# Side-chain choices in a minibinder against a phosphopantetheine attachment domain

The target is a phosphopantetheine attachment site protein from Actinomycetes, possibly a single domain of a larger chain. The binding site combines a largely hydrophobic helical surface with a neighbouring loop that carries acidic and polar residues.

Target sequence: MSHEAEIRQFIVSAFAPDIPTDQLPDDLDLLDSGIVNSLGLLRLIAWVGERYGIPVEEQNISPVQFSSVAAIAGFVQDTHSLV

Starting minibinder, 67 residues: SEEVRRAAEEIGELLGLFIKIVERFVAQVKRGELSKRQRGIMLDFIPSAIKFQIEAAEAIRELALNQ

Computed backbone of the complex, before any changes:
Amino acid sequence: MSHEAEIRQFIVSAFAPDIPTDQLPDDLDLLDSGIVNSLGLLRLIAWVGERYGIPVEEQNISPVQFSSVAAIAGFVQDTHSLV
Amino acid sequence: SEEVRRAAEEIGELLGLFIKIVERFVAQVKRGELSKRQRGIMLDFIPSAIKFQIEAAEAIRELALNQ
């Protein structure tokens, strides 16, 4: 499963379980759409760190990096390529 | 109760992460490393996150009082 697909599945299951997973656009802004609130964004950041082995508490995190499925997948890919 | 304990542990973990994010944001502002747009996004995020953390703590208190 791609990072995008896995992140989308988590977001739908955790925050919007009433929609089919494939109906969450990768570029939809999660905060502006109301799917994820600010506390939910913190939960999402923590999940990403645990799921992908990223020490998120040591990163310069901005909400824009977690604003959409595509943004989160890009963050994961970028962090892994800096190894 | 176990339910109250686990909820309190989660909110404590999220608060710790939030504090780190704010600390790094402040450092970035002091170093002039952020655009006006980047600062605005974070300045909108911080009070919203605090509001929801307070609401979560209140929900935990209500849960504990009903046990």

On the target, the site runs from N37 along the helix to A46, then from V56 through the loop to P63 and V64. The binder meets it with helices 1 and 2. All structures and binding effects here, however believable, are computed rather than measured.

## 1. F45S

Binder F45, on helix 2, rests against target S38, L41, L42 and P63. With serine in its place, predicted affinity decreases sharply. The mutant has no reliable binding pose, probably because a small polar side chain leaves the ring's hydrophobic space empty. F45 stays.

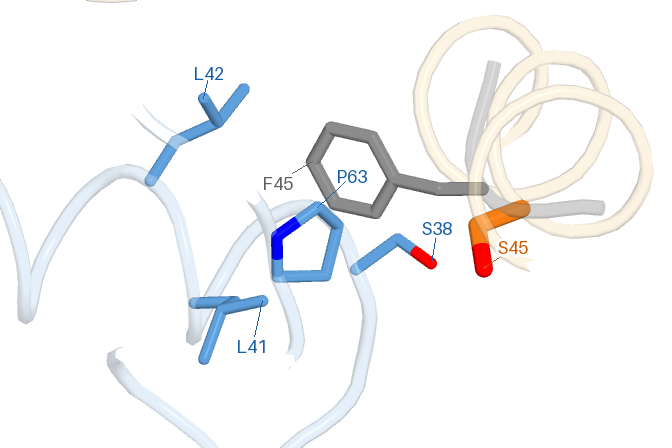
F45S laid onto the earlier design's pose, with the old side chain gray, the new one orange, and target S38, L41, L42 and P63 blue. Dashes in these pictures mark polar contacts in a single prediction; the discussion ignores those that don't recur across predictions.

## 2. F18R

This substitution puts arginine at binder F18, a helix 1 residue touching target L42. The mutant is a far poorer predicted binder and cannot be placed with confidence. Burying a charge against leucine is the likely cost, so phenylalanine is retained.

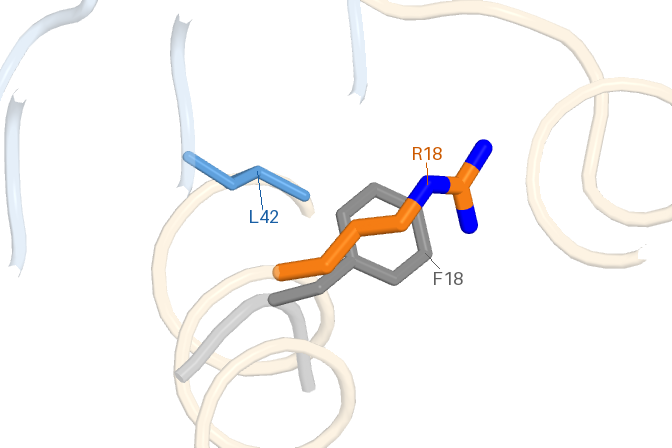
Binder substitution F18R beside target L42.

## 3. S48Y

On helix 2, binder S48 hydrogen-bonds to target S38. When it becomes tyrosine, the modelled interface deteriorates. The ring reaches target L31, S38, L41 and P63, but the hydrogen bond goes and the pose shifts, separating binder L14 from target L39 and binder I41 from target P63. The added bulk seems to disturb packing elsewhere, and serine remains.

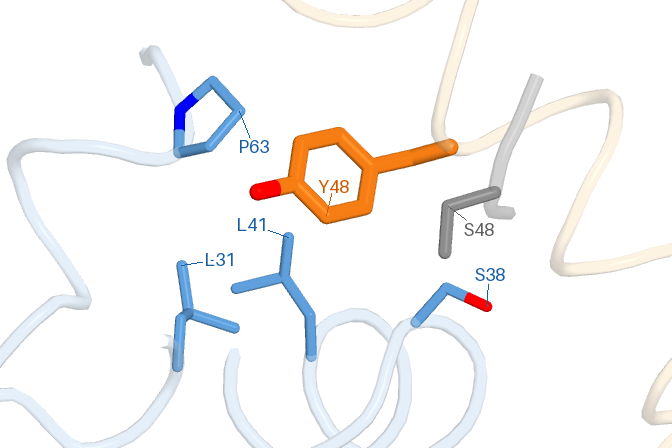
S48Y among target L31, S38, L41 and P63.

## 4. K30E

Here the charge is reversed at binder K30, on helix 1, which has no persistent target contact. Predicted affinity decreases. Glutamate makes no lasting contact either, although binder L17 gains target L42 and binder R24 settles against target Q59. These contacts don't explain the loss; longer-range repulsion from the acidic target might. The substitution is dropped.

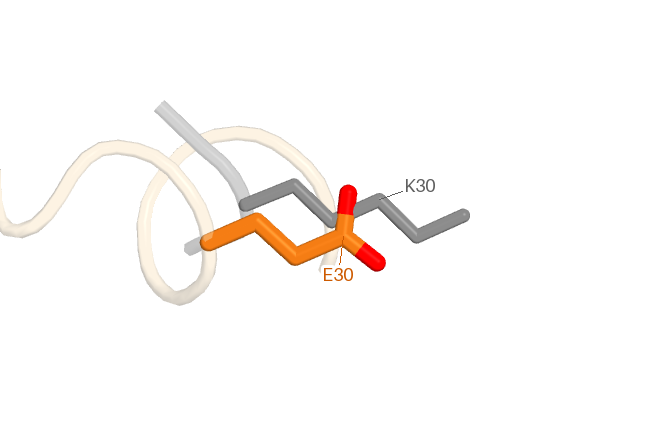
K30E on the binder, with no target residue near enough to draw.

## 5. F52I

Binder F52, on helix 2, lies against target N37 and L39. Swapping it for isoleucine gives a much poorer predicted binder. Isoleucine keeps those neighbours and adds target S38, so the contacts offer no clear explanation. Touching more residues need not mean a better fit. The working design is unchanged.

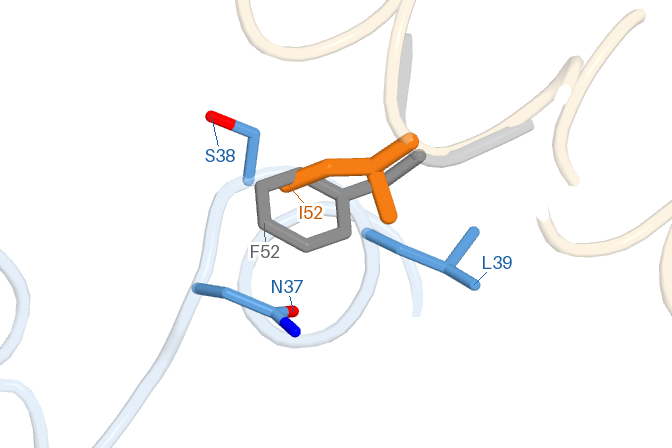
F52I next to target N37, S38 and L39.

## 6. L14F

Phenylalanine replaces binder L14, which nestles against target L39, L42 and R43 from helix 1. The modelled interface deteriorates severely, leaving no dependable pose. Both side chains are hydrophobic, which suggests that the larger, flatter ring is the wrong shape for this space. Leucine is kept.

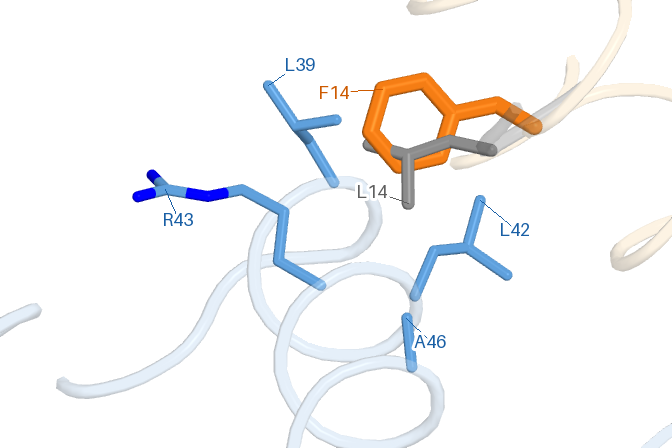
L14F with target L39, L42, R43 and A46.

## 7. L17W

A turn along helix 1, binder L17 sits between the target's helix (I45, A46) and loop (V56, E57). With tryptophan there, predicted affinity decreases greatly. No convincing pose emerges, perhaps because the indole is too big for the gap. L17 stays.

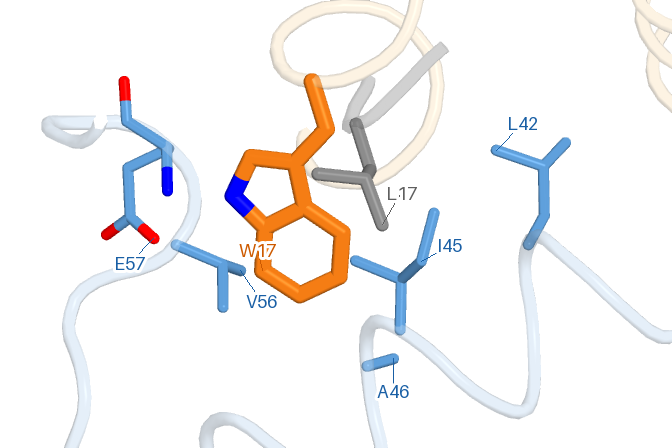
L17W with target L42, I45, A46, V56 and E57.

## 8. R24E

Binder R24, on helix 1, hydrogen-bonds to the backbone of target E57 and Q59 and leans on target E58. The glutamate mutant is a far poorer predicted binder, and its placement is uncertain. Glutamate cannot donate hydrogen bonds as arginine does, and the acidic loop probably repels it. Arginine is retained.

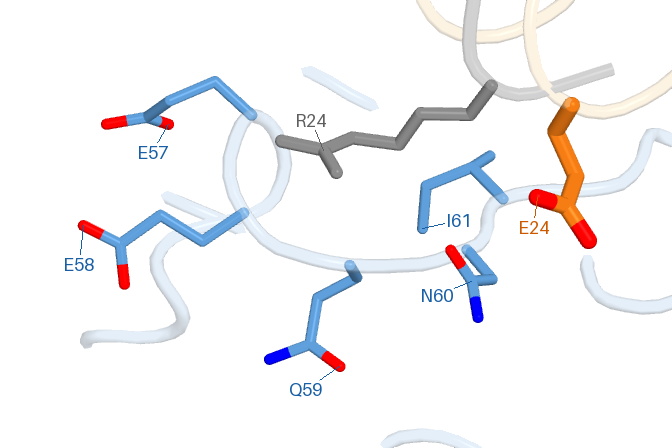
R24E facing target E57, E58, Q59, N60 and I61.

## 9. I11L

Binder I11, on helix 1, only grazes target L39. On changing it to its isomer leucine, predicted affinity increases greatly.

L11 itself has no consistent target contact. Further along, binder R24 trades its backbone hydrogen bond to target E57 for one to E58, adds a hydrogen bond to target N60 and lies against target Q59. Leucine favors helices more than the β-branched isoleucine does, so it may steady or reposition helix 1, though the contacts don't establish this. I11L joins the working design.

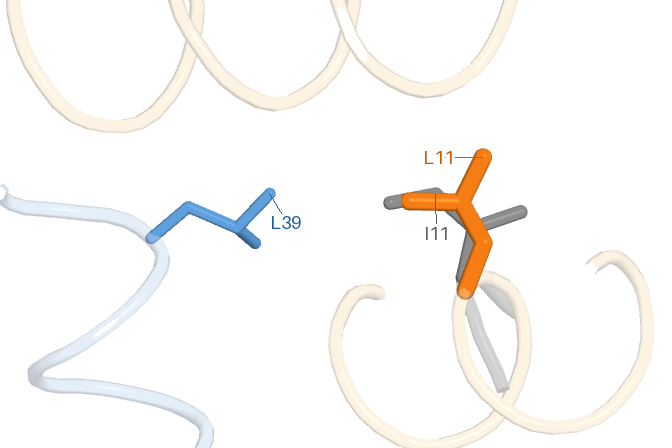
Binder substitution I11L near target L39.

## 10. K20E

In the working design, K20 on helix 1 lies alongside target E57. Turning it into glutamate makes a much poorer predicted binder. E20 still touches target E57, bringing like charges together. Binder I21 also moves from target I61 to P63, and binder R24 lets go of target E58. Repulsion plausibly upsets the fit along the loop, so lysine stays.

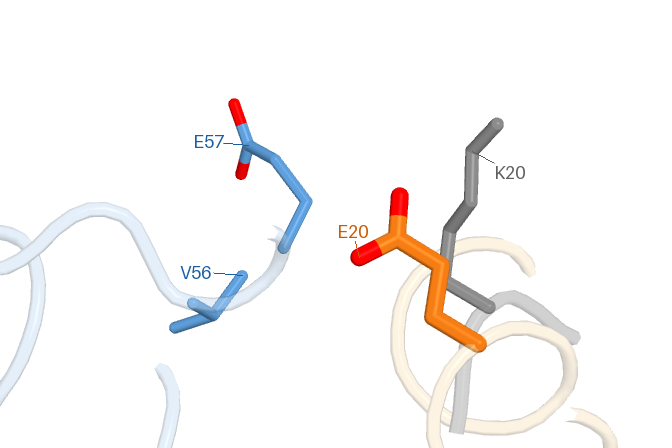
K20E beside target V56 and E57.

## 11. I41R

Binder I41, on helix 2, covers target P63 and V64. With arginine substituted, the modelled interface deteriorates. R41 forms a salt bridge to target D29 and keeps V64 but loses P63, while binder R24 exchanges its backbone bonds to target E58 and Q59 for one to E57. The salt bridge apparently fails to repay those losses, and isoleucine remains.

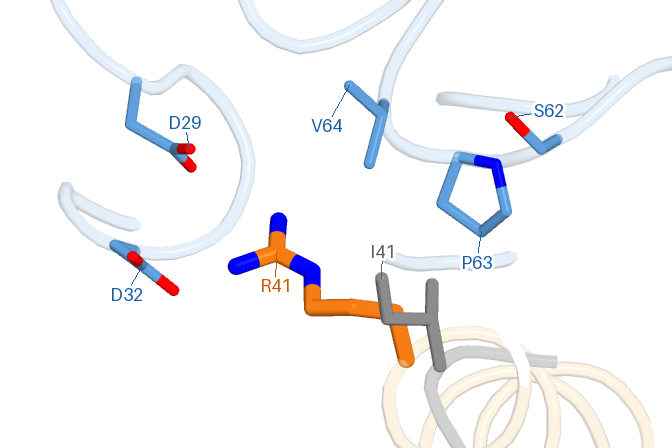
I41R with target D29, D32, S62, P63 and V64.

## 12. F45S with L11 present

Serine again replaces binder F45, which still contacts target S38, L41, L42 and P63. Predicted affinity decreases steeply relative to the working design, and no trustworthy pose is found. Binder L11 does not seem to make the ring any less necessary, so F45 is kept.

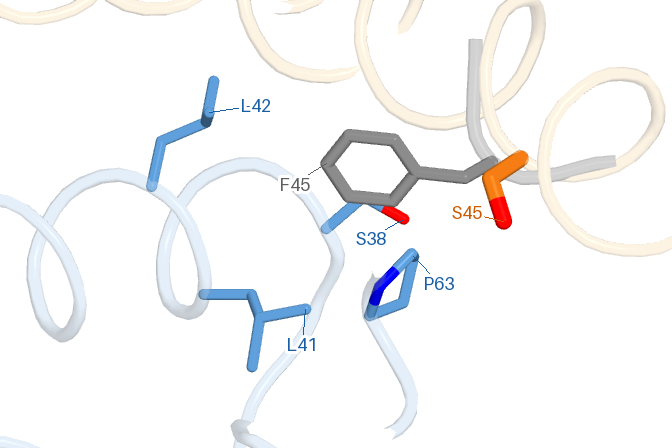
F45S superimposed on the earlier design's pose, with target S38, L41, L42 and P63.

## 13. F52T

This mutant places threonine at binder F52, whose ring touches target N37 and L39. It is a better predicted binder. T52 preserves that packing and adds a hydrogen bond to the backbone of target L39.

Backbone groups near the start of a helix often lack partners, and a hydroxyl can supply one. Isoleucine is also β-branched but has no hydroxyl, which may explain the contrast, although it was tried without I11L. The working design now carries I11L and F52T.

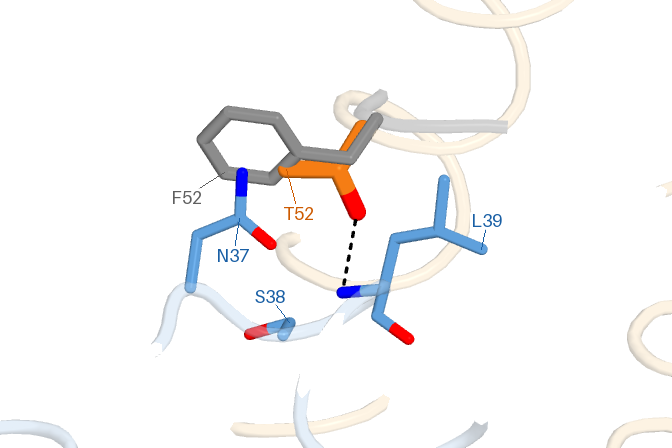
F52T next to target N37, S38 and L39.

## 14. A49Y

Tyrosine replaces binder A49, a helix 2 residue that just brushes target S38 and L42. Predicted affinity is essentially unchanged. Y49 lies against target S38, L39 and L42, while binder L11 reaches target L39 and binder L17 reaches target L42. The cost of accommodating the ring may cancel the extra packing. The working design keeps alanine.

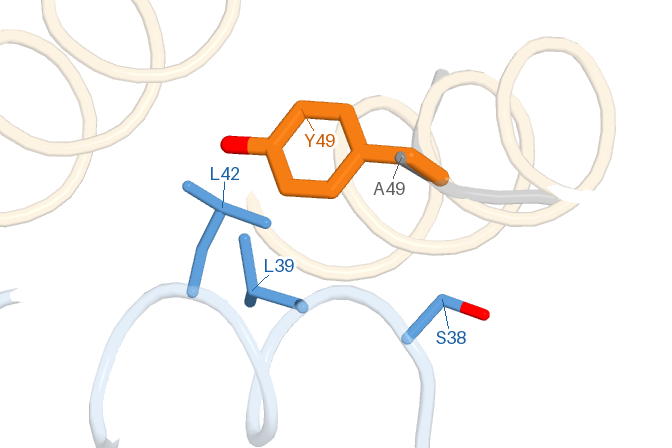
A49Y with target S38, L39 and L42.

## 15. R24V

Binder R24 now lies along target E58 and Q59, hydrogen-bonding to their backbone and to target N60. When it is shortened to valine, the modelled interface deteriorates badly. V24 touches only target N60, and binder L17, Q28 and T52 lose target E57, N60 and N37, respectively. Since a neutral residue fails as glutamate did, arginine's reach, charge and hydrogen bonds probably matter in their own right. R24 stays.

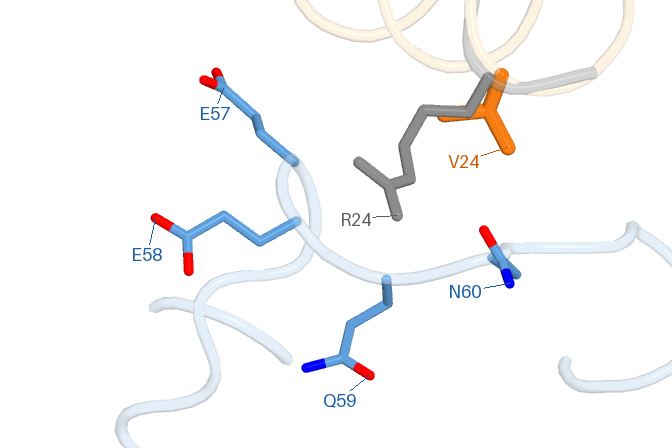
R24V facing target E57, E58, Q59 and N60.

## 16. L17F

Phenylalanine takes the place of binder L17 against target I45, A46, V56 and E57. The result is a far poorer predicted binder with no well-defined pose. Together with the tryptophan mutant, this suggests a space that suits leucine but not a rigid aromatic ring. Leucine is retained.

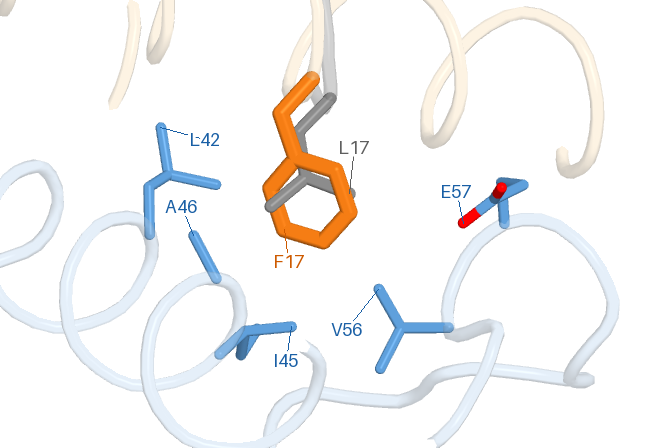
L17F with target L42, I45, A46, V56 and E57.

## The final design and what the target wants

The best design of the series is mutant 13, carrying I11L and F52T. It is a far better predicted binder than the start, and its interface is modelled with confidence.

Final sequence: SEEVRRAAEELGELLGLFIKIVERFVAQVKRGELSKRQRGIMLDFIPSAIKTQIEAAEAIRELALNQ

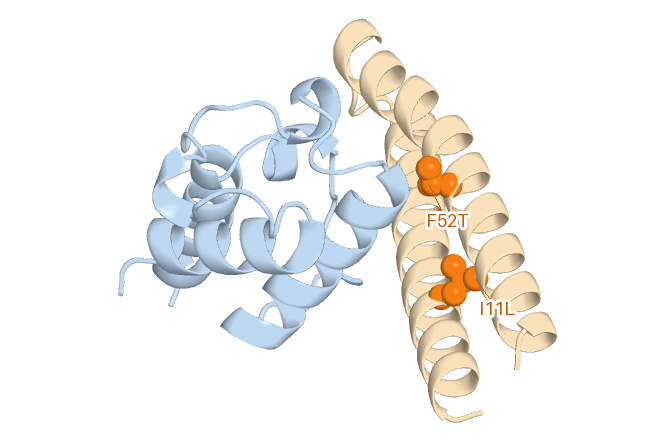
The whole final complex, with the target pale blue, the binder pale orange, and the I11L and F52T side chains as orange spheres.

The predictions favor a closely fitted hydrophobic centre. Binder L14 and L17 suit the target's helix and the gap beside its loop, while binder F18 and F45 cover target L42, with F45 extending to target L41 and P63. Binder I41 continues that surface over target P63 and V64.

Around this centre, they favor specific polar partners on the binder: arginine at 24 to hydrogen-bond with the loop, lysine at 20 beside target E57, and small hydroxyl side chains at 48 and 52 for target S38 and the backbone of target L39. Leucine is preferred to isoleucine at binder position 11, apparently for indirect reasons.

The changes to avoid on the binder, by these predictions, are aromatic rings at 14, 17 or 48, polar or charged replacements at 18, 41 or 45, glutamate at 20, 24 or 30, valine at 24 and isoleucine at 52. Extra contacts alone are a poor guide to predicted affinity, especially when they displace existing ones.